# Side-chain substitutions in a minibinder against a STAS domain protein

The binder covered a mostly helical surface of a STAS domain-containing protein from Euryarchaeota. Leucine, phenylalanine, methionine and alanine gave this surface a hydrophobic patch, accompanied by serines and several charged side chains.

Target sequence: MSGHFEITEKKAGTVDIITVKGRLDAGSSETAQERINRVLDAGGRNLLVNLCDLDYISSSGLRVLLATLKRLKADGGTFRIACAQPQILEVFTMAGFHRIFSLSPDEATALAGFPAGP

Starting binder, 66 residues: MALSEAERREVRAELREIFSRKPRDPEEEALQAIDILEAFEERGGLDTPEGRAEFRRMYAEALRLQ

This is the structural model for those sequences.
């Protein structure tokens, strides 16, 4: 039985917000990467990933986030992660993500960290 | 769930290989850590608190032996 996975998009000013729910694993990572890439290909440079309802992340999912960070840094953009649950933060800490990503407790806090815009 | 003795030997060998690569910056360190996590995932070790605790112990042990 495959796990739950959902990914949705919205905008808040100049920030593209991608919300990932359920499981970000080998079965969903390609879809997640494609959806993120679509936002960036369309010119998105301020990306917030909301993980409030993410229940599980595998090494495949961690690679999606790392690849996204590297792309945005190369393109002069800003990437922030918000609202990771305690079990997700545990995995992030094991992967050293706390040293390279901007991790915020909620969406509002993450939004405040983007460059000033309209 | 705890790793079997054979699985522990396999993971230690993989950790030695992974740690033989010296990361130059925090992003390479993260990629290395992801490789380590993947090794445990292949054996079901990260799905439970017990498995994650074992991962931390083996990682710390491997780091001290560097």
């Amino acid at each position: 039985m495959s796990g739950h996975f959902e990914i949705t998009e919205k905008k808040a000013g100049t920030v593209d917000i991608i919300t990932v729910k359920g499981r970000l694993d080998a079965g969903s990572s390609e879809t997640a990467q494609e959806r993120i890439n679509r936002v960036l290909d369309a010119g998105g440079r301020n990306l917030l990933v909301n993980l409030c309802d993410l229940d599980y992340i595998s090494s495949s999912g961690l690679r999606v986030l790392l690849a996204t960070l590297k792309r945005l840094k190369a393109d002069g953009g800003t990437f922030r992660i918000a609202c990771a649950q305690p079990q997700i933060l545990e995995v992030f800490t094991m992967a050293g993500f706390h040293r390279i990503f901007s991790l915020s407790p909620d969406e509002a806090t993450a939004l405040a960290g983007f460059p000033a815009g309209p | 769930m705890a790793l079997s003795e054979a699985e522990r030997r396999e993971v230690r060998a993989e950790l030695r290989e992974i740690f033989s690569r010296k990361p130059r910056d925090p992003e390479e360190e993260a990629l290395q850590a992801i490789d380590i996590l993947e090794a445990f995932e292949e054996r079901g070790g990260l799905d439970t608190p017990e498995g994650r605790a074992e991962f931390r112990r083996m990682y710390a042990e491997a780091l001290r032996l560097q």

The binder's second helix ran from target Lys73 and Ile100, across Phe97 and Arg63, to Ser58 and Ser59. Its third helix met target Glu90 and Met94. All structures and binding outcomes here were computed, and none was measured. Each candidate was built from and compared with the reference, the best design up to that point.

## 1. p.Asp35Glu and p.Glu41Thr

Once p.Asp35Glu and p.Glu41Thr were made, the binder was predicted to grip the target more loosely than the starting reference. Binder Asp35 had formed a salt bridge with target Arg63, and binder Glu41 had hydrogen-bonded to target Ser59. The candidate could not be placed reliably, so its contacts offered no explanation, and neither substitution could be singled out.

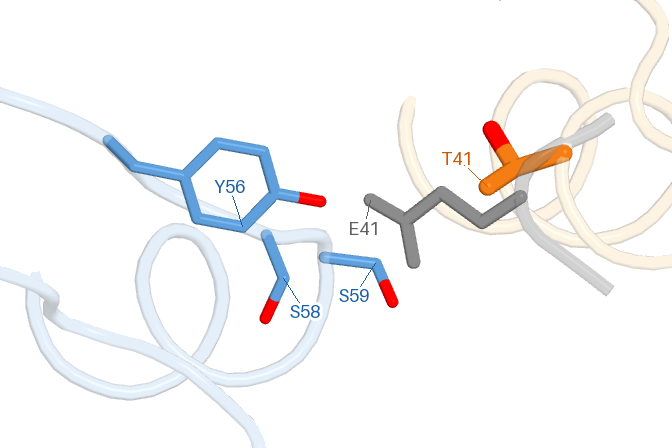
Binder p.Glu41Thr, with the old side chain in gray, the new one in orange, and target Tyr56, Ser58 and Ser59 in blue. Dashes in these pictures mark polar contacts in a single prediction; some don't hold up in repeat predictions, and the text doesn't count them.

## 2. p.Ala33Arg

For p.Ala33Arg, the prediction was better binding. In the binder's second helix, Ala33 had simply rested against target Ala95. Arginine kept that contact, reached target Gly96 and hydrogen-bonded to the backbone of target Met94, as binder Tyr59 now did too. These gains apparently outweighed the like charge of nearby target Arg99, the loss of binder Leu37's packing, and a broken salt bridge between binder Arg52 and target Glu90. This candidate became the reference.

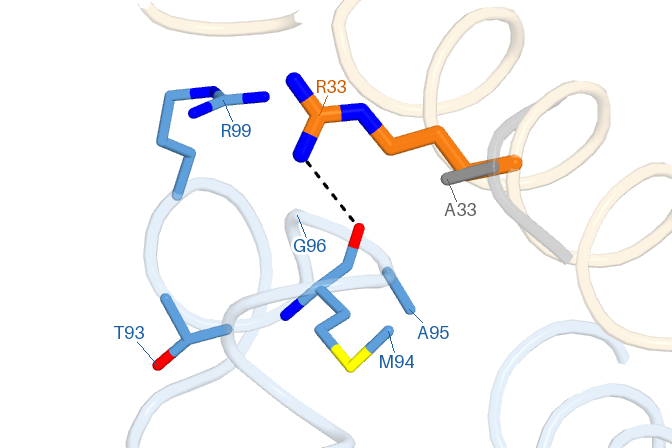
Binder p.Ala33Arg beside target Met94, Ala95, Gly96 and Arg99.

## 3. p.Arg33Glu and p.Glu38Tyr

Together, p.Arg33Glu and p.Glu38Tyr rendered the binder far less potent in predicted binding. Binder Glu33 still touched target Ala95, but a carboxylate cannot donate arginine's hydrogen bond to the target Met94 backbone. Binder Tyr38 stayed against target Ser59 without glutamate's salt bridge to target Arg63. Either loss could have contributed, and the pair was dropped.

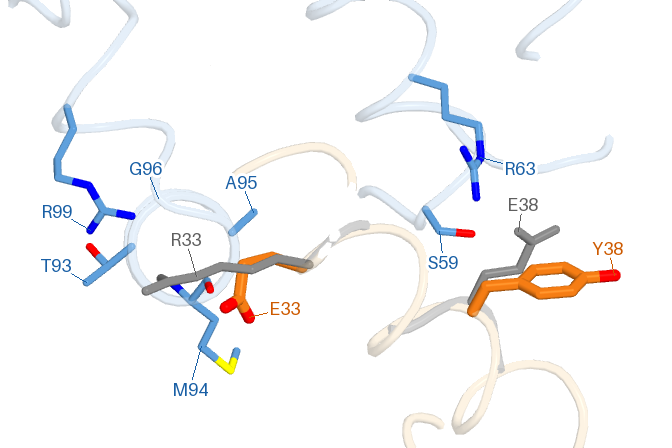
Binder p.Arg33Glu and p.Glu38Tyr with target Ser59, Arg63, Met94 and Ala95.

## 4. p.Glu38Ile

The p.Glu38Ile variant was computed to be a much weaker binder than the reference. Isoleucine preserved the contact with target Ser59 but could not pair with target Arg63. Although contacts also shifted elsewhere, this single substitution suggested that packing at binder position 38 could not replace the negative charge.

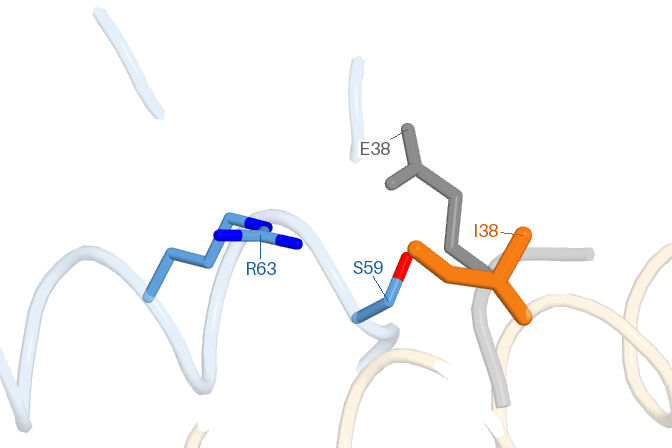
Binder p.Glu38Ile near target Ser59 and Arg63.

## 5. p.Glu41Asp

With p.Glu41Asp, the modelled association seemed to deteriorate. Like glutamate, aspartate touched target Ser58 and hydrogen-bonded to the side chain and backbone of target Ser59, and it added a bond to target Tyr56. Local contacts therefore did not explain the decline. The shorter side chain may have shifted the binder, whose Arg56 lost contact with target Glu90 and Met94.

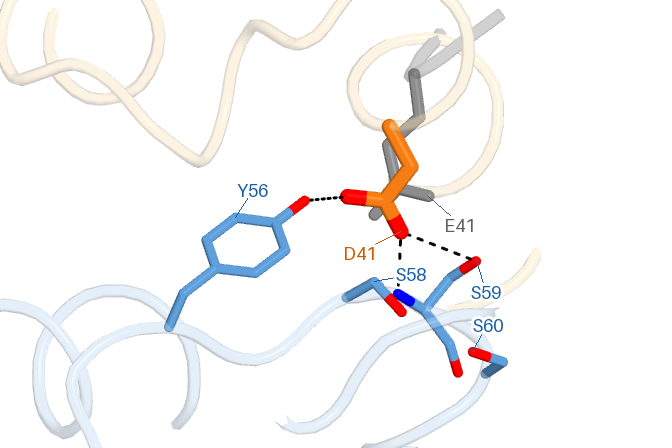
Binder p.Glu41Asp among target Tyr56, Ser58, Ser59 and Ser60.

## 6. p.Ile34Asn and p.Asp35Glu

Once p.Ile34Asn and p.Asp35Glu were introduced, the expected grip was far looser. Binder Ile34 had nestled among target Ser59, Leu62, Arg63, Leu66 and Phe97. Asparagine reached only Ser59 and Leu62 of that group, hydrogen-bonding to the serine's backbone, while binder Glu35 lost aspartate's salt bridge to target Arg63. Reduced hydrophobic packing was a plausible cause, though the substitutions were not separated.

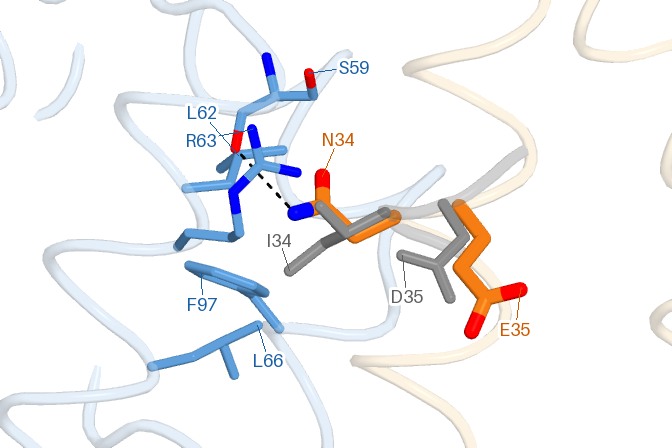
Binder p.Ile34Asn and p.Asp35Glu with target Ser59, Leu62, Arg63, Leu66 and Phe97.

## 7. p.Ile34Glu

The p.Ile34Glu substitution left the binder with much lower predicted binding potency. No trustworthy bound arrangement emerged, so the new contacts were unknown. Placing a carboxylate where isoleucine had met target Leu62, Leu66 and Phe97 would probably strip it of water at considerable cost.

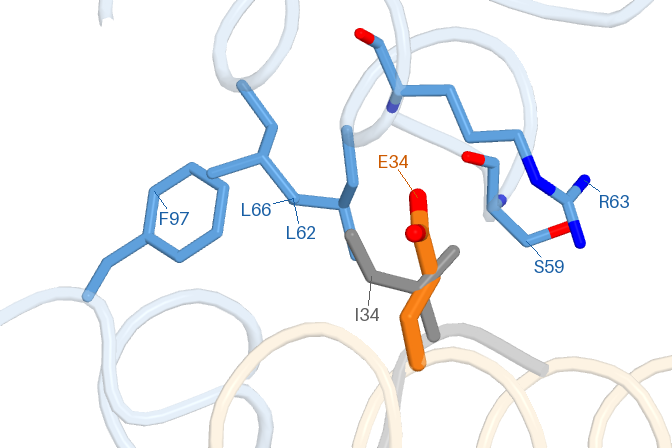
Binder p.Ile34Glu with target Ser59, Leu62, Arg63, Leu66 and Phe97.

## 8. p.Tyr59Leu

The p.Tyr59Leu variant was a weaker predicted binder than the reference. From the binder's third helix, Tyr59 had both leaned on target Met94 and hydrogen-bonded to its backbone. Leucine kept the nonpolar contact but has no hydroxyl, which suggested that the hydrogen bond was useful.

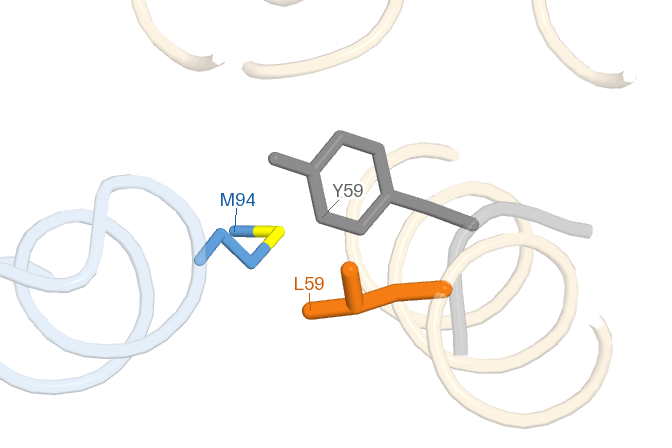
Binder p.Tyr59Leu next to target Met94.

## 9. p.Glu41Thr

With p.Glu41Thr alone, the computed association seemed to deteriorate sharply. Threonine only grazed target Ser59, giving up glutamate's hydrogen bonds there and its contact with target Ser58. The short, branched side chain probably could not span the gap. Binder Tyr59 also lost its hold on target Met94.

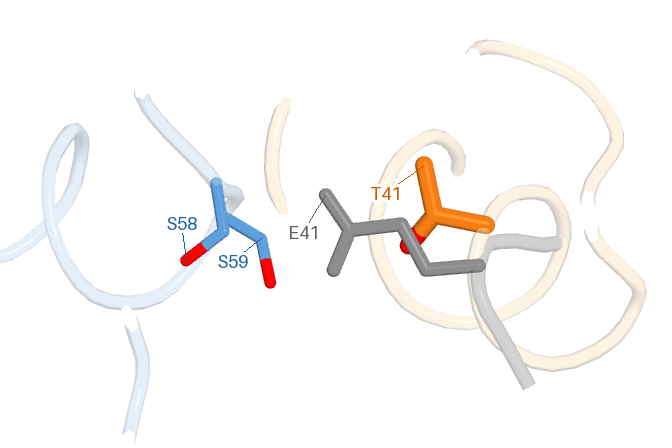
Binder p.Glu41Thr near target Ser58 and Ser59.

## 10. p.Glu41Lys

Once p.Glu41Lys was made, the binder was expected to hold the target more loosely. Lysine exchanged glutamate's contacts with target Ser58 and Ser59 for a hydrogen bond to target Tyr56. It has ample length, but its ammonium group cannot accept a hydrogen bond from a backbone NH. Retaining a polar contact may explain why lysine and aspartate cost less than threonine.

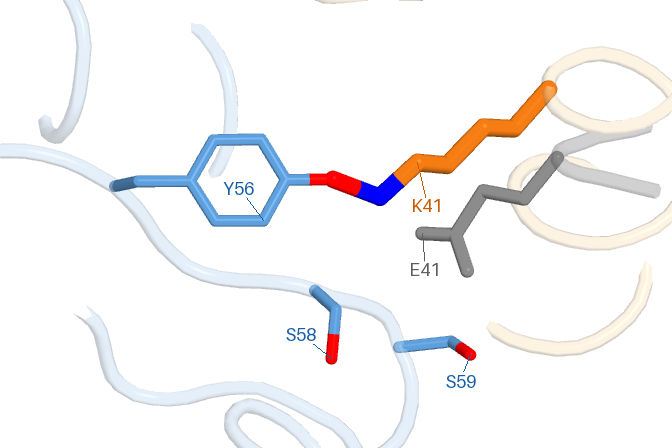
Binder p.Glu41Lys with target Tyr56, Ser58 and Ser59.

## 11. p.Glu38Val

For p.Glu38Val, the prediction was much worse binding. Valine lost the salt bridge to target Arg63 and scarcely reached either that residue or target Ser59. Binder Arg33 also lost its bond to target Met94. As with isoleucine, a branched hydrocarbon appeared to be a poor replacement for the acid.

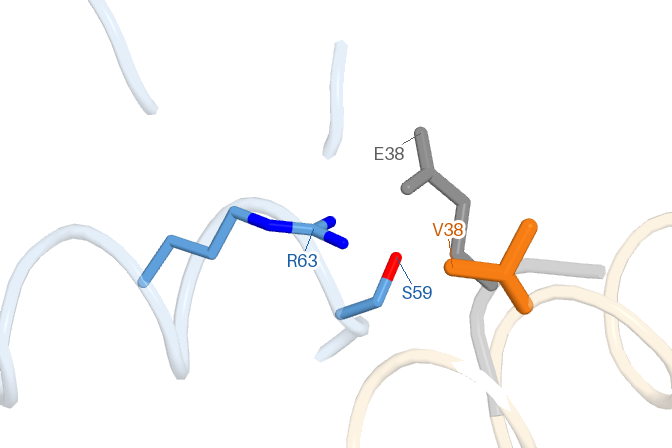
Binder p.Glu38Val beside target Ser59 and Arg63.

## 12. p.Glu29Gln and p.Leu37Arg

Together, p.Glu29Gln and p.Leu37Arg rendered the binder more potent in modelled binding. Binder Gln29 replaced a salt bridge to target Arg99 with a hydrogen bond. Binder Leu37 had only skimmed the target, whereas arginine lay against target Val91, perhaps helped by its longer reach. Binder Arg33 also no longer sat close to the positive charge of target Arg99. Neither substitution could be credited alone, and both entered the new reference.

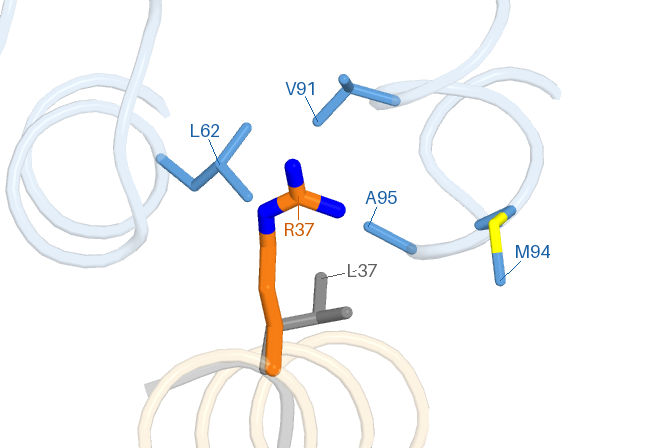
Binder p.Leu37Arg with target Leu62, Val91, Met94 and Ala95.

## 13. p.Asp35Lys

The p.Asp35Lys variant was about level with the reference in predicted binding. Aspartate's salt bridge to target Arg63 disappeared, and lysine made only glancing contact. That bridge seemed dispensable, possibly because binder Glu38 still paired with the same arginine. The reference kept Asp35.

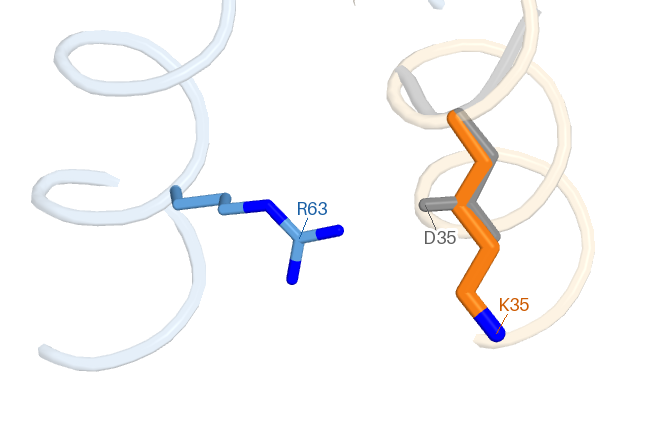
Binder p.Asp35Lys near target Arg63.

## 14. p.Ile36Ala

With p.Ile36Ala, the predicted association seemed to improve. Neither residue made steady contact with the target, so the interface did not explain the gain. Alanine favors helices more than isoleucine does and may have steadied the binder's second helix. The substitution was carried forward.

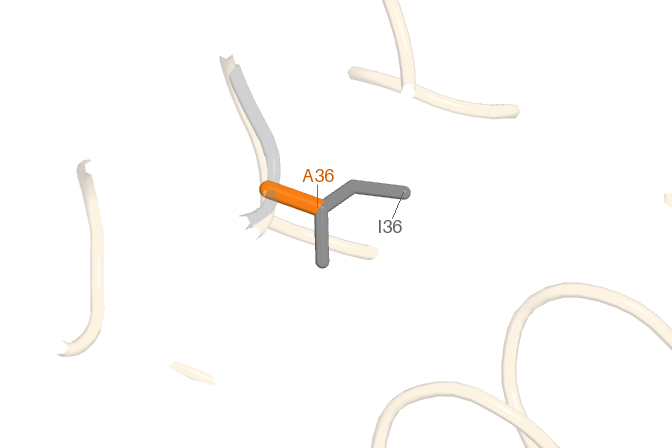
Binder p.Ile36Ala, with no target residue close enough to be drawn.

## 15. p.Arg33Ile

Once p.Arg33Ile was made, the modelled grip was looser than that of the reference. Isoleucine sat against target Met94 and Ala95 but could not supply arginine's bond to the Met94 backbone. Binder Tyr59 lost its bond there too, and binder Arg56 lost a salt bridge to target Glu90. Like alanine and glutamate before it, isoleucine lacked the side-chain donor that this position appeared to favor.

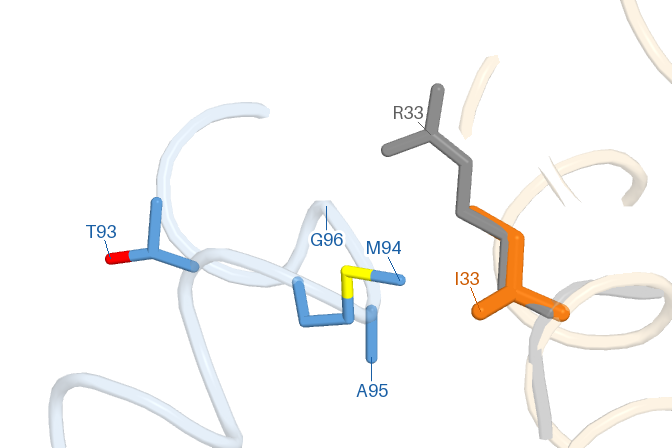
Binder p.Arg33Ile beside target Thr93, Met94, Ala95 and Gly96.

## 16. p.Glu27Gln

For p.Glu27Gln, computed binding came out about the same. Near the start of the binder's second helix, glutamine kept the contact with target Ile100 but gave up the salt bridge to target Lys73. Water competes for exposed charges, which may be why that pair seemed to add little. The reference was unchanged.

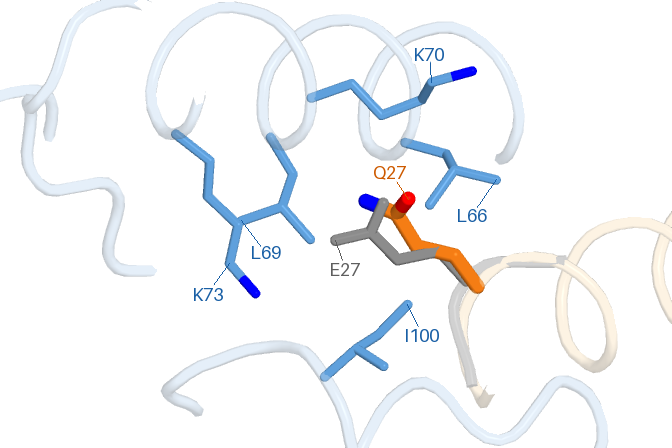
Binder p.Glu27Gln with target Leu66, Leu69, Lys70, Lys73 and Ile100.

## 17. p.Tyr59Leu

Applied to the updated reference, p.Tyr59Leu rendered the binder far less potent in predicted binding. Leucine again touched target Met94 without bonding to its backbone, and binder Glu38 lost contact with target Ser59. The repeat supported a role for the hydroxyl, although the contacts did not clearly explain the larger penalty.

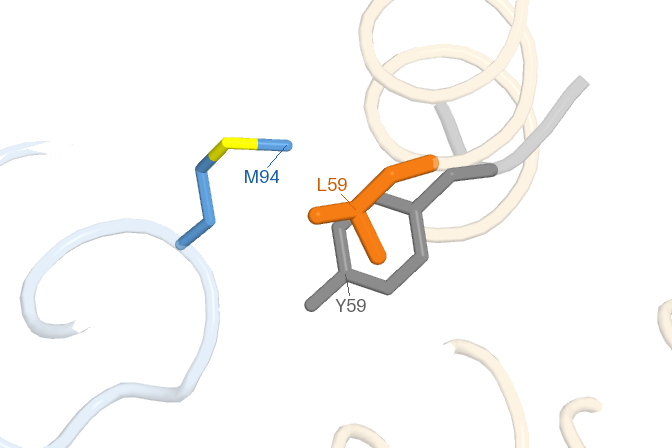
Binder p.Tyr59Leu beside target Met94.

## 18. p.Glu27Gln and p.Glu41Ser

The variant carrying p.Glu27Gln and p.Glu41Ser was predicted to be a much weaker binder. Binder Gln27 met target Leu66 in place of Lys73 and Ile100, while binder Ser41 made no lasting target contact. Binder Gln29 and Arg33 also lost hydrogen bonds. Because p.Glu27Gln alone had changed little, the loss of Glu41 was the likelier cause, though a joint effect remained possible.

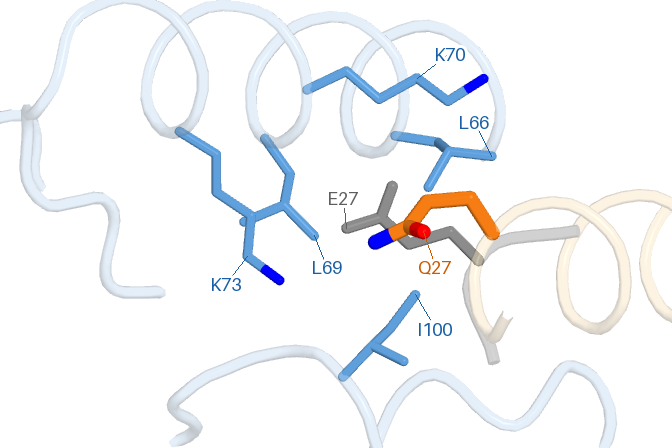
Binder p.Glu27Gln near target Leu66, Lys73 and Ile100.

## 19. p.Ile34Trp and p.Arg37Trp

With p.Ile34Trp and p.Arg37Trp, the computed association seemed to deteriorate severely. Binder Ile34 had fitted against target Leu62 and Phe97, and binder Arg37 against target Val91. Bulky indole rings a helical turn apart may have crowded the interface, but the candidate's placement was too uncertain to tell, and neither substitution was tried alone.

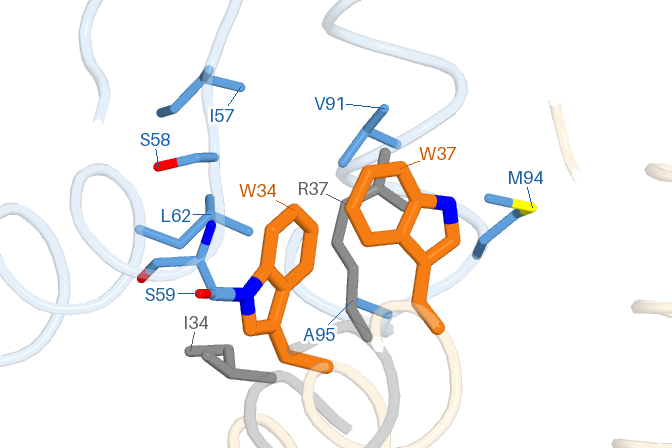
Binder p.Ile34Trp and p.Arg37Trp with target Ser59, Leu62, Val91, Met94 and Ala95.

## The final design and what the target favored

The best design was candidate 14, which carried p.Glu29Gln, p.Ala33Arg, p.Ile36Ala and p.Leu37Arg. It was predicted to bind far better than the start, with a confidently modelled interface.

Final sequence: MALSEAERREVRAELREIFSRKPRDPEEQALQRIDAREAFEERGGLDTPEGRAEFRRMYAEALRLQ

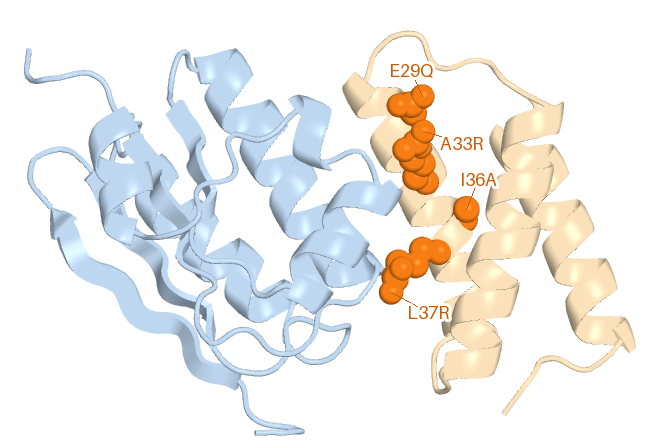
The whole final complex, with the target in pale blue, the binder in pale orange, and side chains that differ from the start as orange spheres.

Along the binder's second helix, the predictions favored a medium-sized hydrophobic residue at position 34, where isoleucine met target Leu62 and Phe97. They favored glutamate at binder position 38 to pair with target Arg63, and at position 41 to hydrogen-bond with target Ser59. The backbone of target Met94 was best served by long hydrogen-bond donors, binder Arg33 and Tyr59. Binder Gln29 and Arg37 were favored as a pair, and Ala36 was preferred without any steady target contact.

The salt bridges from binder positions 27 and 35 could each be given up with little predicted change. The predictions argued against polar or charged residues at binder position 34, hydrophobic replacements at 38, shorter or positive side chains at 41, loss of the donors at 33 and 59, and paired tryptophans at 34 and 37.